Q: The target is a DUF4183 domain-containing protein from Paenibacillaceae, possibly just one domain of it.

Target sequence: MIIPTVQRYFYITDSDIQGPQVIPATEFTGDGGGPISEFTNLGQNSYSNLYINGILQEGSIYNVSLNALTINPNGSTIFAGEPIILEIVQFSAQVFP

Starting nanobody, numbered sequentially: EVQLQASGGGLVQPGGSLRLSCAASGILSSANSVSWYRQAPGKQREVVATIWKSGRTAYQDSVEGRFTISRDMAKNTVYLQMNSLKPEDTAVYFCNAVKANYDVLDYWGQGTQVTVSS

This is the structural model for those sequences.
């Protein structure tokens, strides 16, 4: 059985983002509002979605590592106060006897 | 120079209190965040509290209401006030600072042992 696990990570920038920006995972909070240290469900069997102000972004404008989200808006501006939501879906196999 | 040093650990009975200190000279004014982590024997290191540059804080559910993270910018020190301590809070506590520019830089202190036992 293939079981999806979804984690959402939330960040709001204090200033406009107009060029390449590295955002440490530690700047994000999880679904319950608690602190995080890494994007722990990132792996080979995972994919991500990035939402800026509720709008799904092309995969080409960002990269996710365990400790950071790197965004390059490519000529656009992410205005201060716009919520940035990273969603990571990870699949696992479970065998139930 | 950037040096993190955690101190203030010790042995305490359940229900007791401790205040941990993290001397963060050279990093505190520029860090995006400072966090307290803990690691119990045989467990993975976990983040328990974070204070961001803005002054906003967040807490792991198991410590919220009991622990308070704060900072003194003049002394370049971050504190973790731990109240109503429980045996499950027994761990080595570490402080970590994160700074981002073109890359993510993180700085760790040596840990301080907190033991809660009757």
């Amino acid at each position: 059985m293939i079981i999806p696990t979804v984690q959402r990570y939330f960040y709001i920038t204090d200033s406009d983002i107009q060029g390449p920006q590295v955002i440490p995972a530690t700047e994000f909070t999880g679904d319950g509002g608690g602190p995080i240290s890494e994007f722990t469900n990132l792996g080979q069997n995972s994919y991500s979605n990035l939402y800026i102000n509720g709008i799904l972004q092309e995969g080409s404008i960002y990269n996710v590592s365990l400790n950071a989200l790197t965004i390059n808006p490519n000529g656009s501006t992410i205005f201060a106060g716009e919520p940035i939501i990273l969603e990571i879906v990870q699949f696992s196999a479970q065998v139930f006897p | 120079e950037v040096q993190l040093q955690a101190s203030g650990g010790g042995l305490v009975q359940p229900g007791g209190s401790l205040r941990l200190s993290c001397a963060a000279s050279g990093i505190l004014s520029s860090a995006n965040s400072v966090s307290w982590y803990r690691q119990a024997p045989g467990k993975q290191r976990e983040v328990v509290a974070t204070i961001w540059k803005s002054g906003r804080t967040a807490y792991q559910d198991s410590v919220e209401g009991r622990f308070t993270i704060s900072r003194d910018m003049a002394k370049n020190t971050v504190y973790l006030q731990m109240n109503s301590l429980k045996p499950e809070d027994t761990a080595v506590y570490f402080c970590n600072a994160v700074k981002a520019n073109y890359d993510v830089l993180d700085y760790w202190g040596q840990g301080t042992q907190v033991t809660v036992s009757s």

A: All structures and outcomes here are computed from predicted interfaces, not measured.

Q: Is the V104H variant predicted to bind the target worse?

A: Yes, far worse. V104, in the binder's CDR3, rests against the target's P24, and with histidine there is no reliable pose. A larger, polar ring probably suits that nonpolar contact poorly.

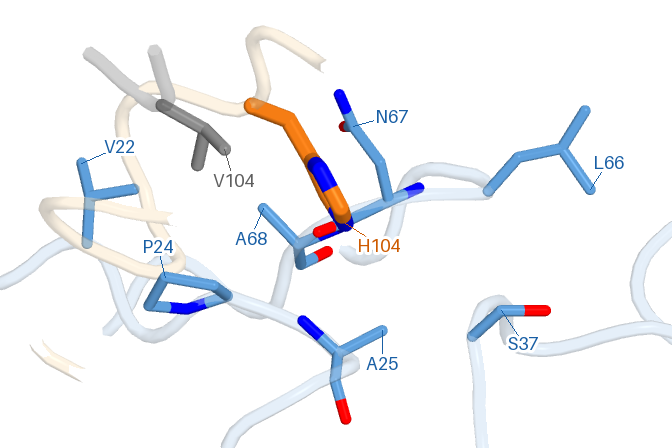
V104H laid onto the earlier pose near target P24 and N67, with the old side chain gray, the new one orange and target residues blue. In every panel, a dashed line is a polar contact in that particular model; only those that persist from model to model count as bonds in the text.

Q: Do W52R and A100S make predicted binding tighter or looser?

A: Tighter, and this becomes the incumbent. In CDR2, W52 hydrogen-bonds to the backbone of target T26 and touches E27 and T29. Arginine instead bonds to the backbone of E27 and F28, bringing positive charge beside an acidic residue.

In CDR3, serine keeps alanine's contact with target P24 and adds packing and a backbone hydrogen bond at V22. The binder's CDR1 also engages: N32 meets target P24 and E27, and S33 bonds to T26. Neither substitution can claim the gain alone.

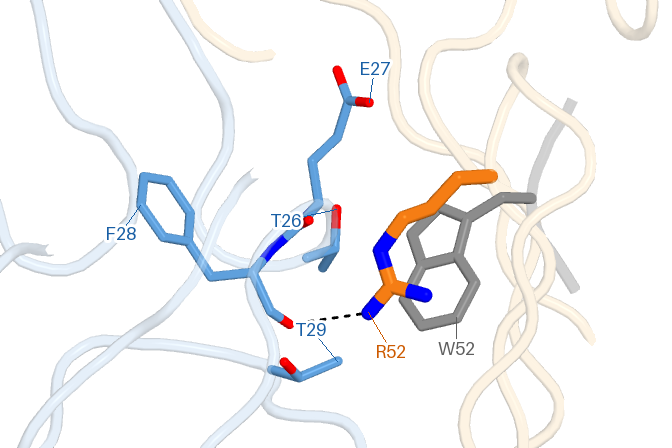
W52R beside target T26, E27, F28 and T29.

Q: Suppose T50H and R56N go in. Is that a predicted upgrade?

A: No, a large downgrade, with no dependable pose. In the binder's CDR2, T50 only grazes target T26 and P35, while R56 lies against I12 and bonds to its backbone. Histidine may crowd the interface, or asparagine may lack arginine's reach.

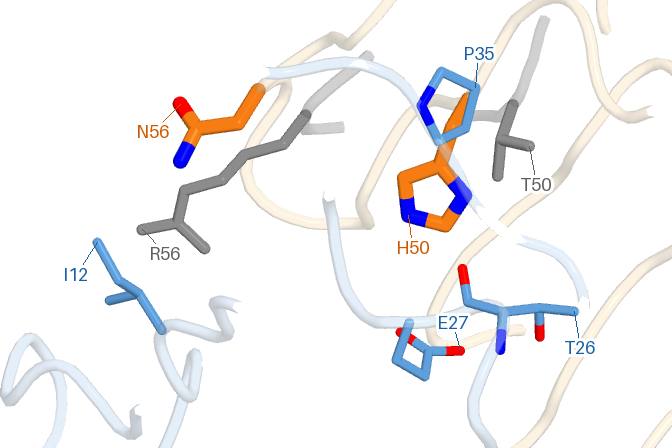
T50H and R56N with target I12, T26, E27 and P35.

Q: What is the predicted verdict on V98L with V104N: tighter, looser or the same?

A: Much looser, and the model cannot place the binder confidently. Both CDR3 valines touch target P24, with V98 also meeting T26 and V104 meeting N67. Leucine adds bulk and asparagine adds polarity, and either could spoil this fit.

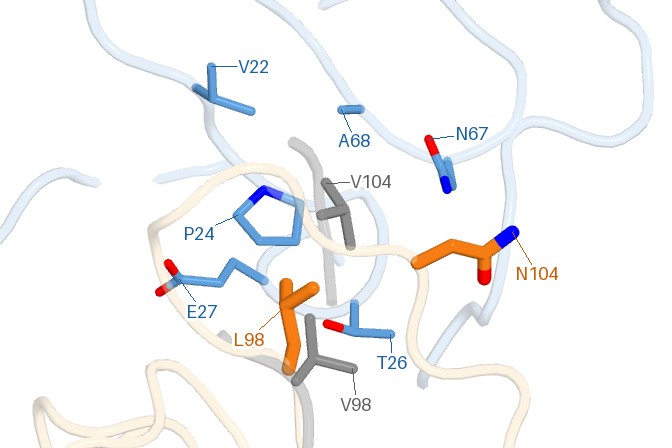
V98L and V104N laid onto the earlier pose near target P24, T26 and N67.

Q: Is N32E with V104N expected to bind worse?

A: Yes, far worse, without a settled pose. The binder's N32 hydrogen-bonds to target E27, which a glutamate would probably repel. V104N again removes a nonpolar partner for target P24, so the blame cannot be assigned.

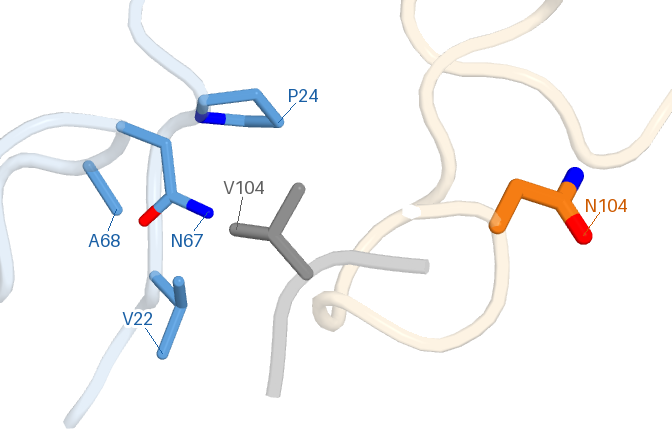
V104N laid onto the earlier pose near target P24 and N67.

Q: Does N32I alone tighten or loosen modelled binding?

A: It loosens it greatly. Isoleucine still touches target P24 and E27, but its side chain cannot hydrogen-bond. The binder's S33 switches its bond from target T26 to E27, S100 stops packing against V22, and V104 loses N67. Asparagine's bond apparently helps align both loops.

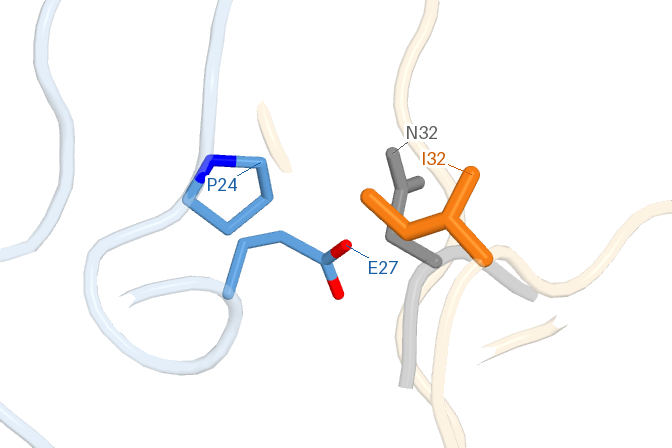
N32I beside target P24 and E27.

Q: Would swapping in S33R be an upgrade in the predictions?

A: No, a severe downgrade. The binder's S33 hydrogen-bonds to target T26, and arginine yields no trustworthy pose. Despite the acidic target E27 nearby, there is probably too little room for so long a side chain.

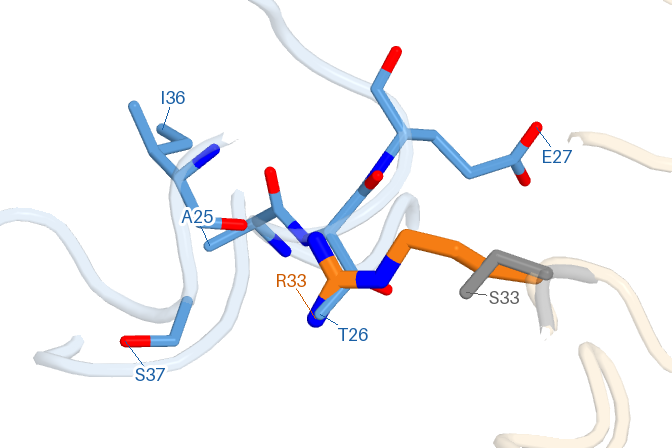
S33R laid onto the earlier pose near target T26, E27 and I36.

Q: What is the computed verdict on S100N?

A: Looser. Like serine, asparagine bonds to the backbone of target V22 and touches V22 and P24. These unchanged contacts do not explain the drop.

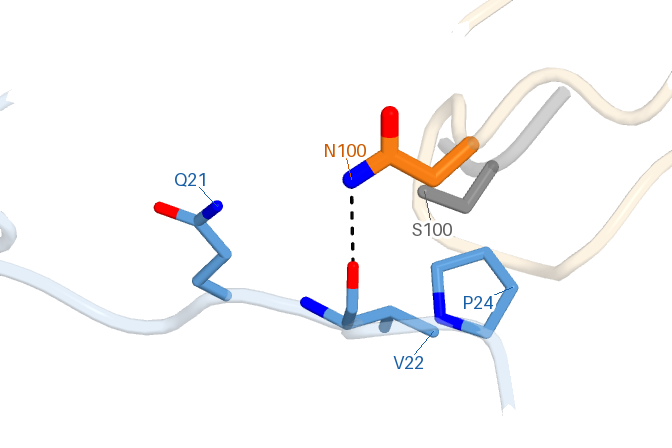
S100N beside target Q21, V22 and P24.

Q: Is S100L predicted to bind worse?

A: Yes, worse. Leucine keeps target P24 but gives up V22, and the binder's N32 loses P24 and E27. New contacts from binder S33, K53 and Y102 to target E27, D14 and P20, respectively, do not compensate. Since asparagine also falls short, position 100 seems to prefer a small side chain.

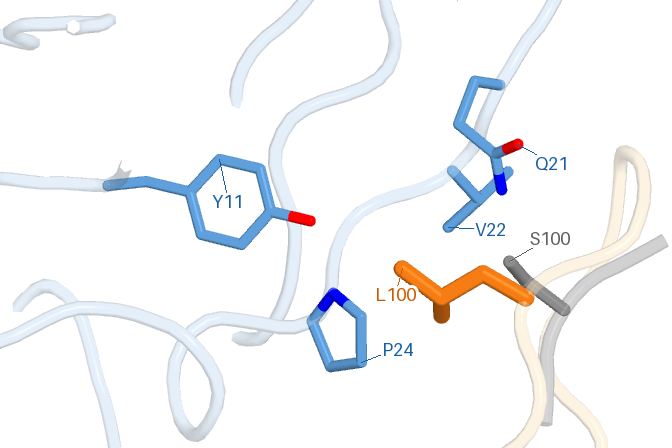
S100L near target V22 and P24, with the old binder laid onto the new pose.

Q: Do T50L and Y102N make expected binding tighter or looser?

A: Far looser, with no credible pose. The binder's T50 only brushes target T26 and P35, and Y102 in CDR3 only brushes V22, so lost contacts explain little. Leucine, like histidine, may be too large at 50, though neither appears alone.

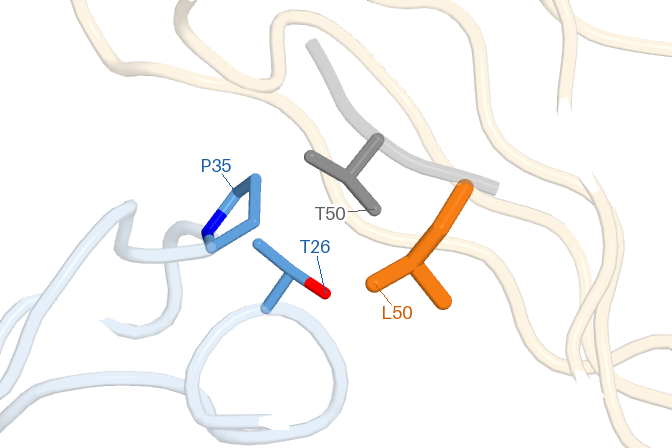
T50L beside target T26 and P35.

Q: Suppose N32K and R56L go in. Does the model see an upgrade?

A: No, a large downgrade, and the pose becomes uncertain. Lysine could in principle pair with target E27, but may be too long to replace asparagine's bond. Leucine removes the charge and reach of the binder's R56 beside target I12. Either could be responsible.

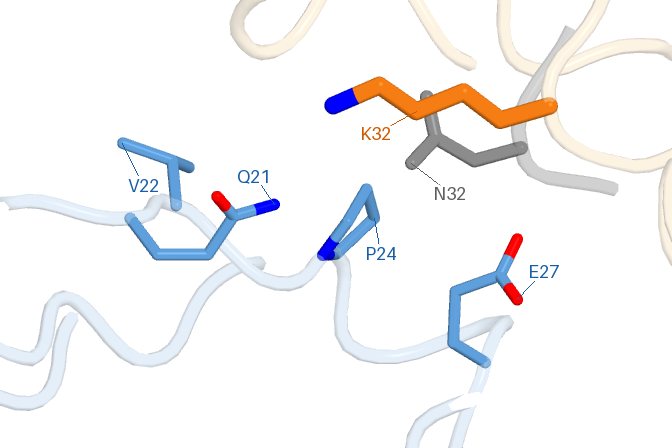
N32K near target V22, P24 and E27.

Q: What is the predicted verdict on A58Y with D106E?

A: Tighter, and both join the incumbent. In CDR2, alanine touches only target P35, whereas tyrosine spans P35 and T29. The binder's R52 also gains a hydrogen bond to target Y11. Position 106, in CDR3, makes no lasting contact with either acid. Tyrosine's broader packing is the likelier explanation, but this step does not isolate it.

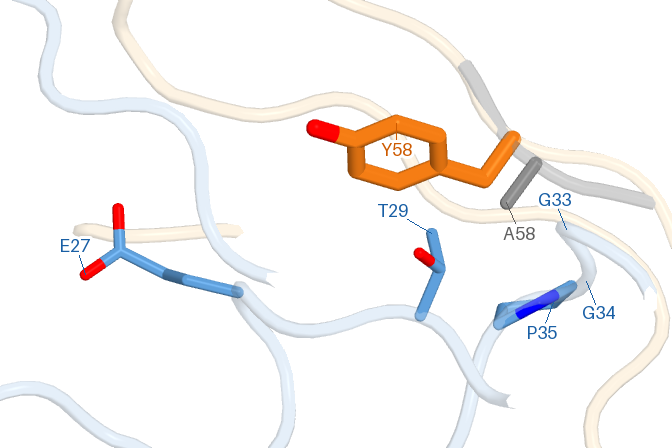
A58Y beside target T29, G33, G34 and P35.

Q: Is N32D with S54R expected to bind worse?

A: Yes, worse. Aspartate trades asparagine's hydrogen bond to target E27 for a negative charge close to that acid. In CDR2, arginine still touches target D14 but loses serine's hydrogen bond to it. The binder's R52 also loses a salt bridge it makes to E27 in the incumbent. Repulsion plausibly contributes, and opposite charge at 54 does not rescue the pair.

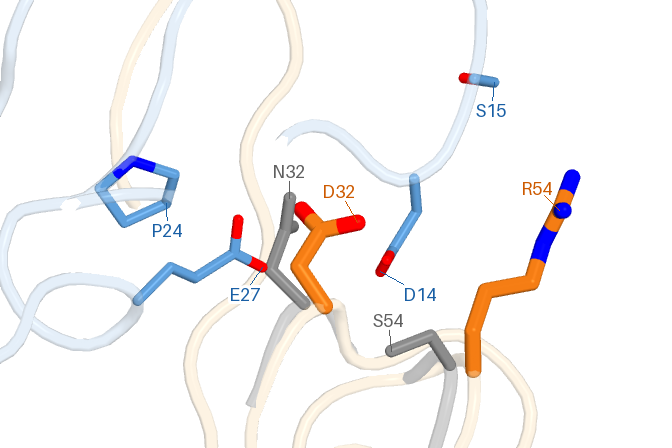
N32D and S54R with target D14, P24 and E27.

Q: Does Y58P tighten or loosen predicted binding?

A: It loosens it sharply. Proline still touches target T29 and P35, but the binder's R52 leaves Y11 and I12 for the backbone of E27 and F28. Proline's constrained backbone, or the missing aromatic ring, may disturb how CDR2 sits.

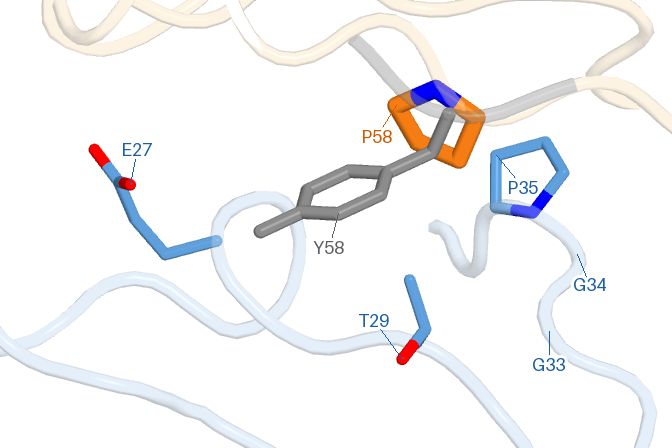
Y58P beside target T29 and P35.

Q: Would V98L with Y102R be a modelled upgrade?

A: No, a steep downgrade, with no convincing pose. The binder's V98 fits against target P24 and T26, while Y102 hardly reaches V22. Both pairs containing V98L fare badly, which suggests a tight space at 98, although an arginine at 102 could also be at fault.

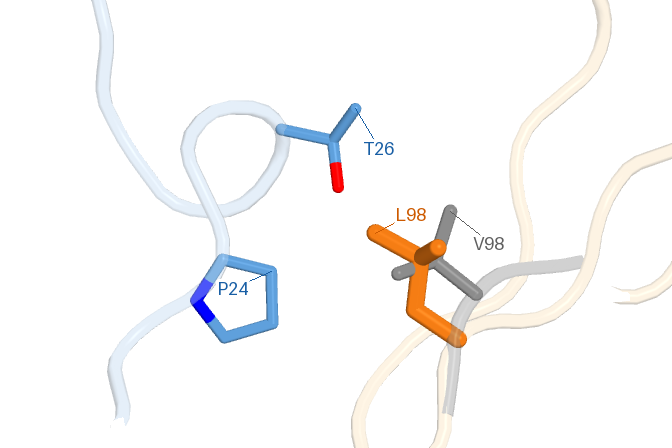
V98L beside target P24 and T26.

Q: What is the computed verdict on N101T?

A: Tighter, making it the incumbent. Both residues only skim target V22, so the contacts offer no explanation. Threonine might favor a useful CDR3 shape, but that is conjecture.

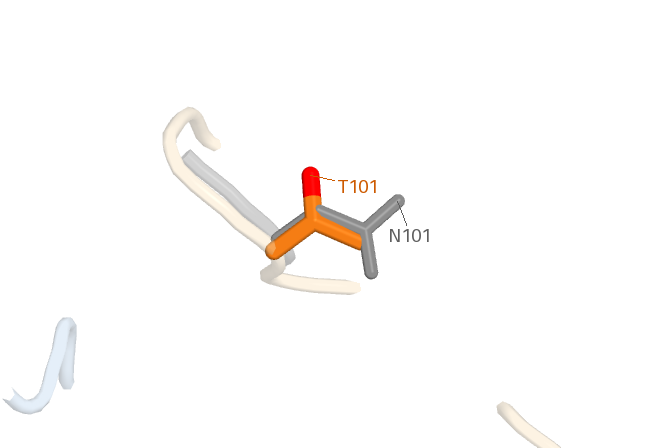
N101T, with no target residue close enough to be drawn.

Q: Which design is best overall?

A: The one carrying W52R, A58Y, A100S, N101T and D106E. It has a confidently modelled interface and is predicted to bind far better than the start.

Its sequence: EVQLQASGGGLVQPGGSLRLSCAASGILSSANSVSWYRQAPGKQREVVATIRKSGRTYYQDSVEGRFTISRDMAKNTVYLQMNSLKPEDTAVYFCNAVKSTYDVLEYWGQGTQVTVSS

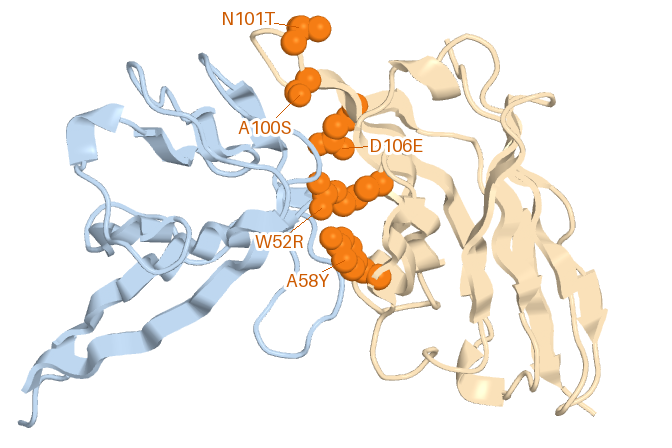
The final complex, with the target pale blue, the binder pale orange and side chains that differ from the start as orange spheres.

Q: What does this target want from a binder?

A: Around target V22, P24 and T26, the predictions favor compact side chains: binder valines at 98 and 104 for packing, and serines at 33 and 100 for hydrogen bonds. At binder position 32 they favor neutral asparagine, bonded to target E27.

The target's acids suit the binder's CDR2 arginines. In the final model, R52 forms salt bridges with D14 and E27 and bonds to Y11 and the I12 backbone, while R56 touches I12 and pairs with D14. Binder S54 also bonds to D14. Binder Y58 covers target T29 and P35, with framework V47 against P35 and I36, and framework Y37 against target S37. Threonine is favored at binder position 101, for unclear reasons.

The predictions argue against histidine at 104, isoleucine at 32, arginine at 33, proline at 58 and residues larger than serine at 100. Acids at 32, extra bulk at 50 or 98, and replacing R56 also look unfavorable, though that evidence comes only from paired substitutions.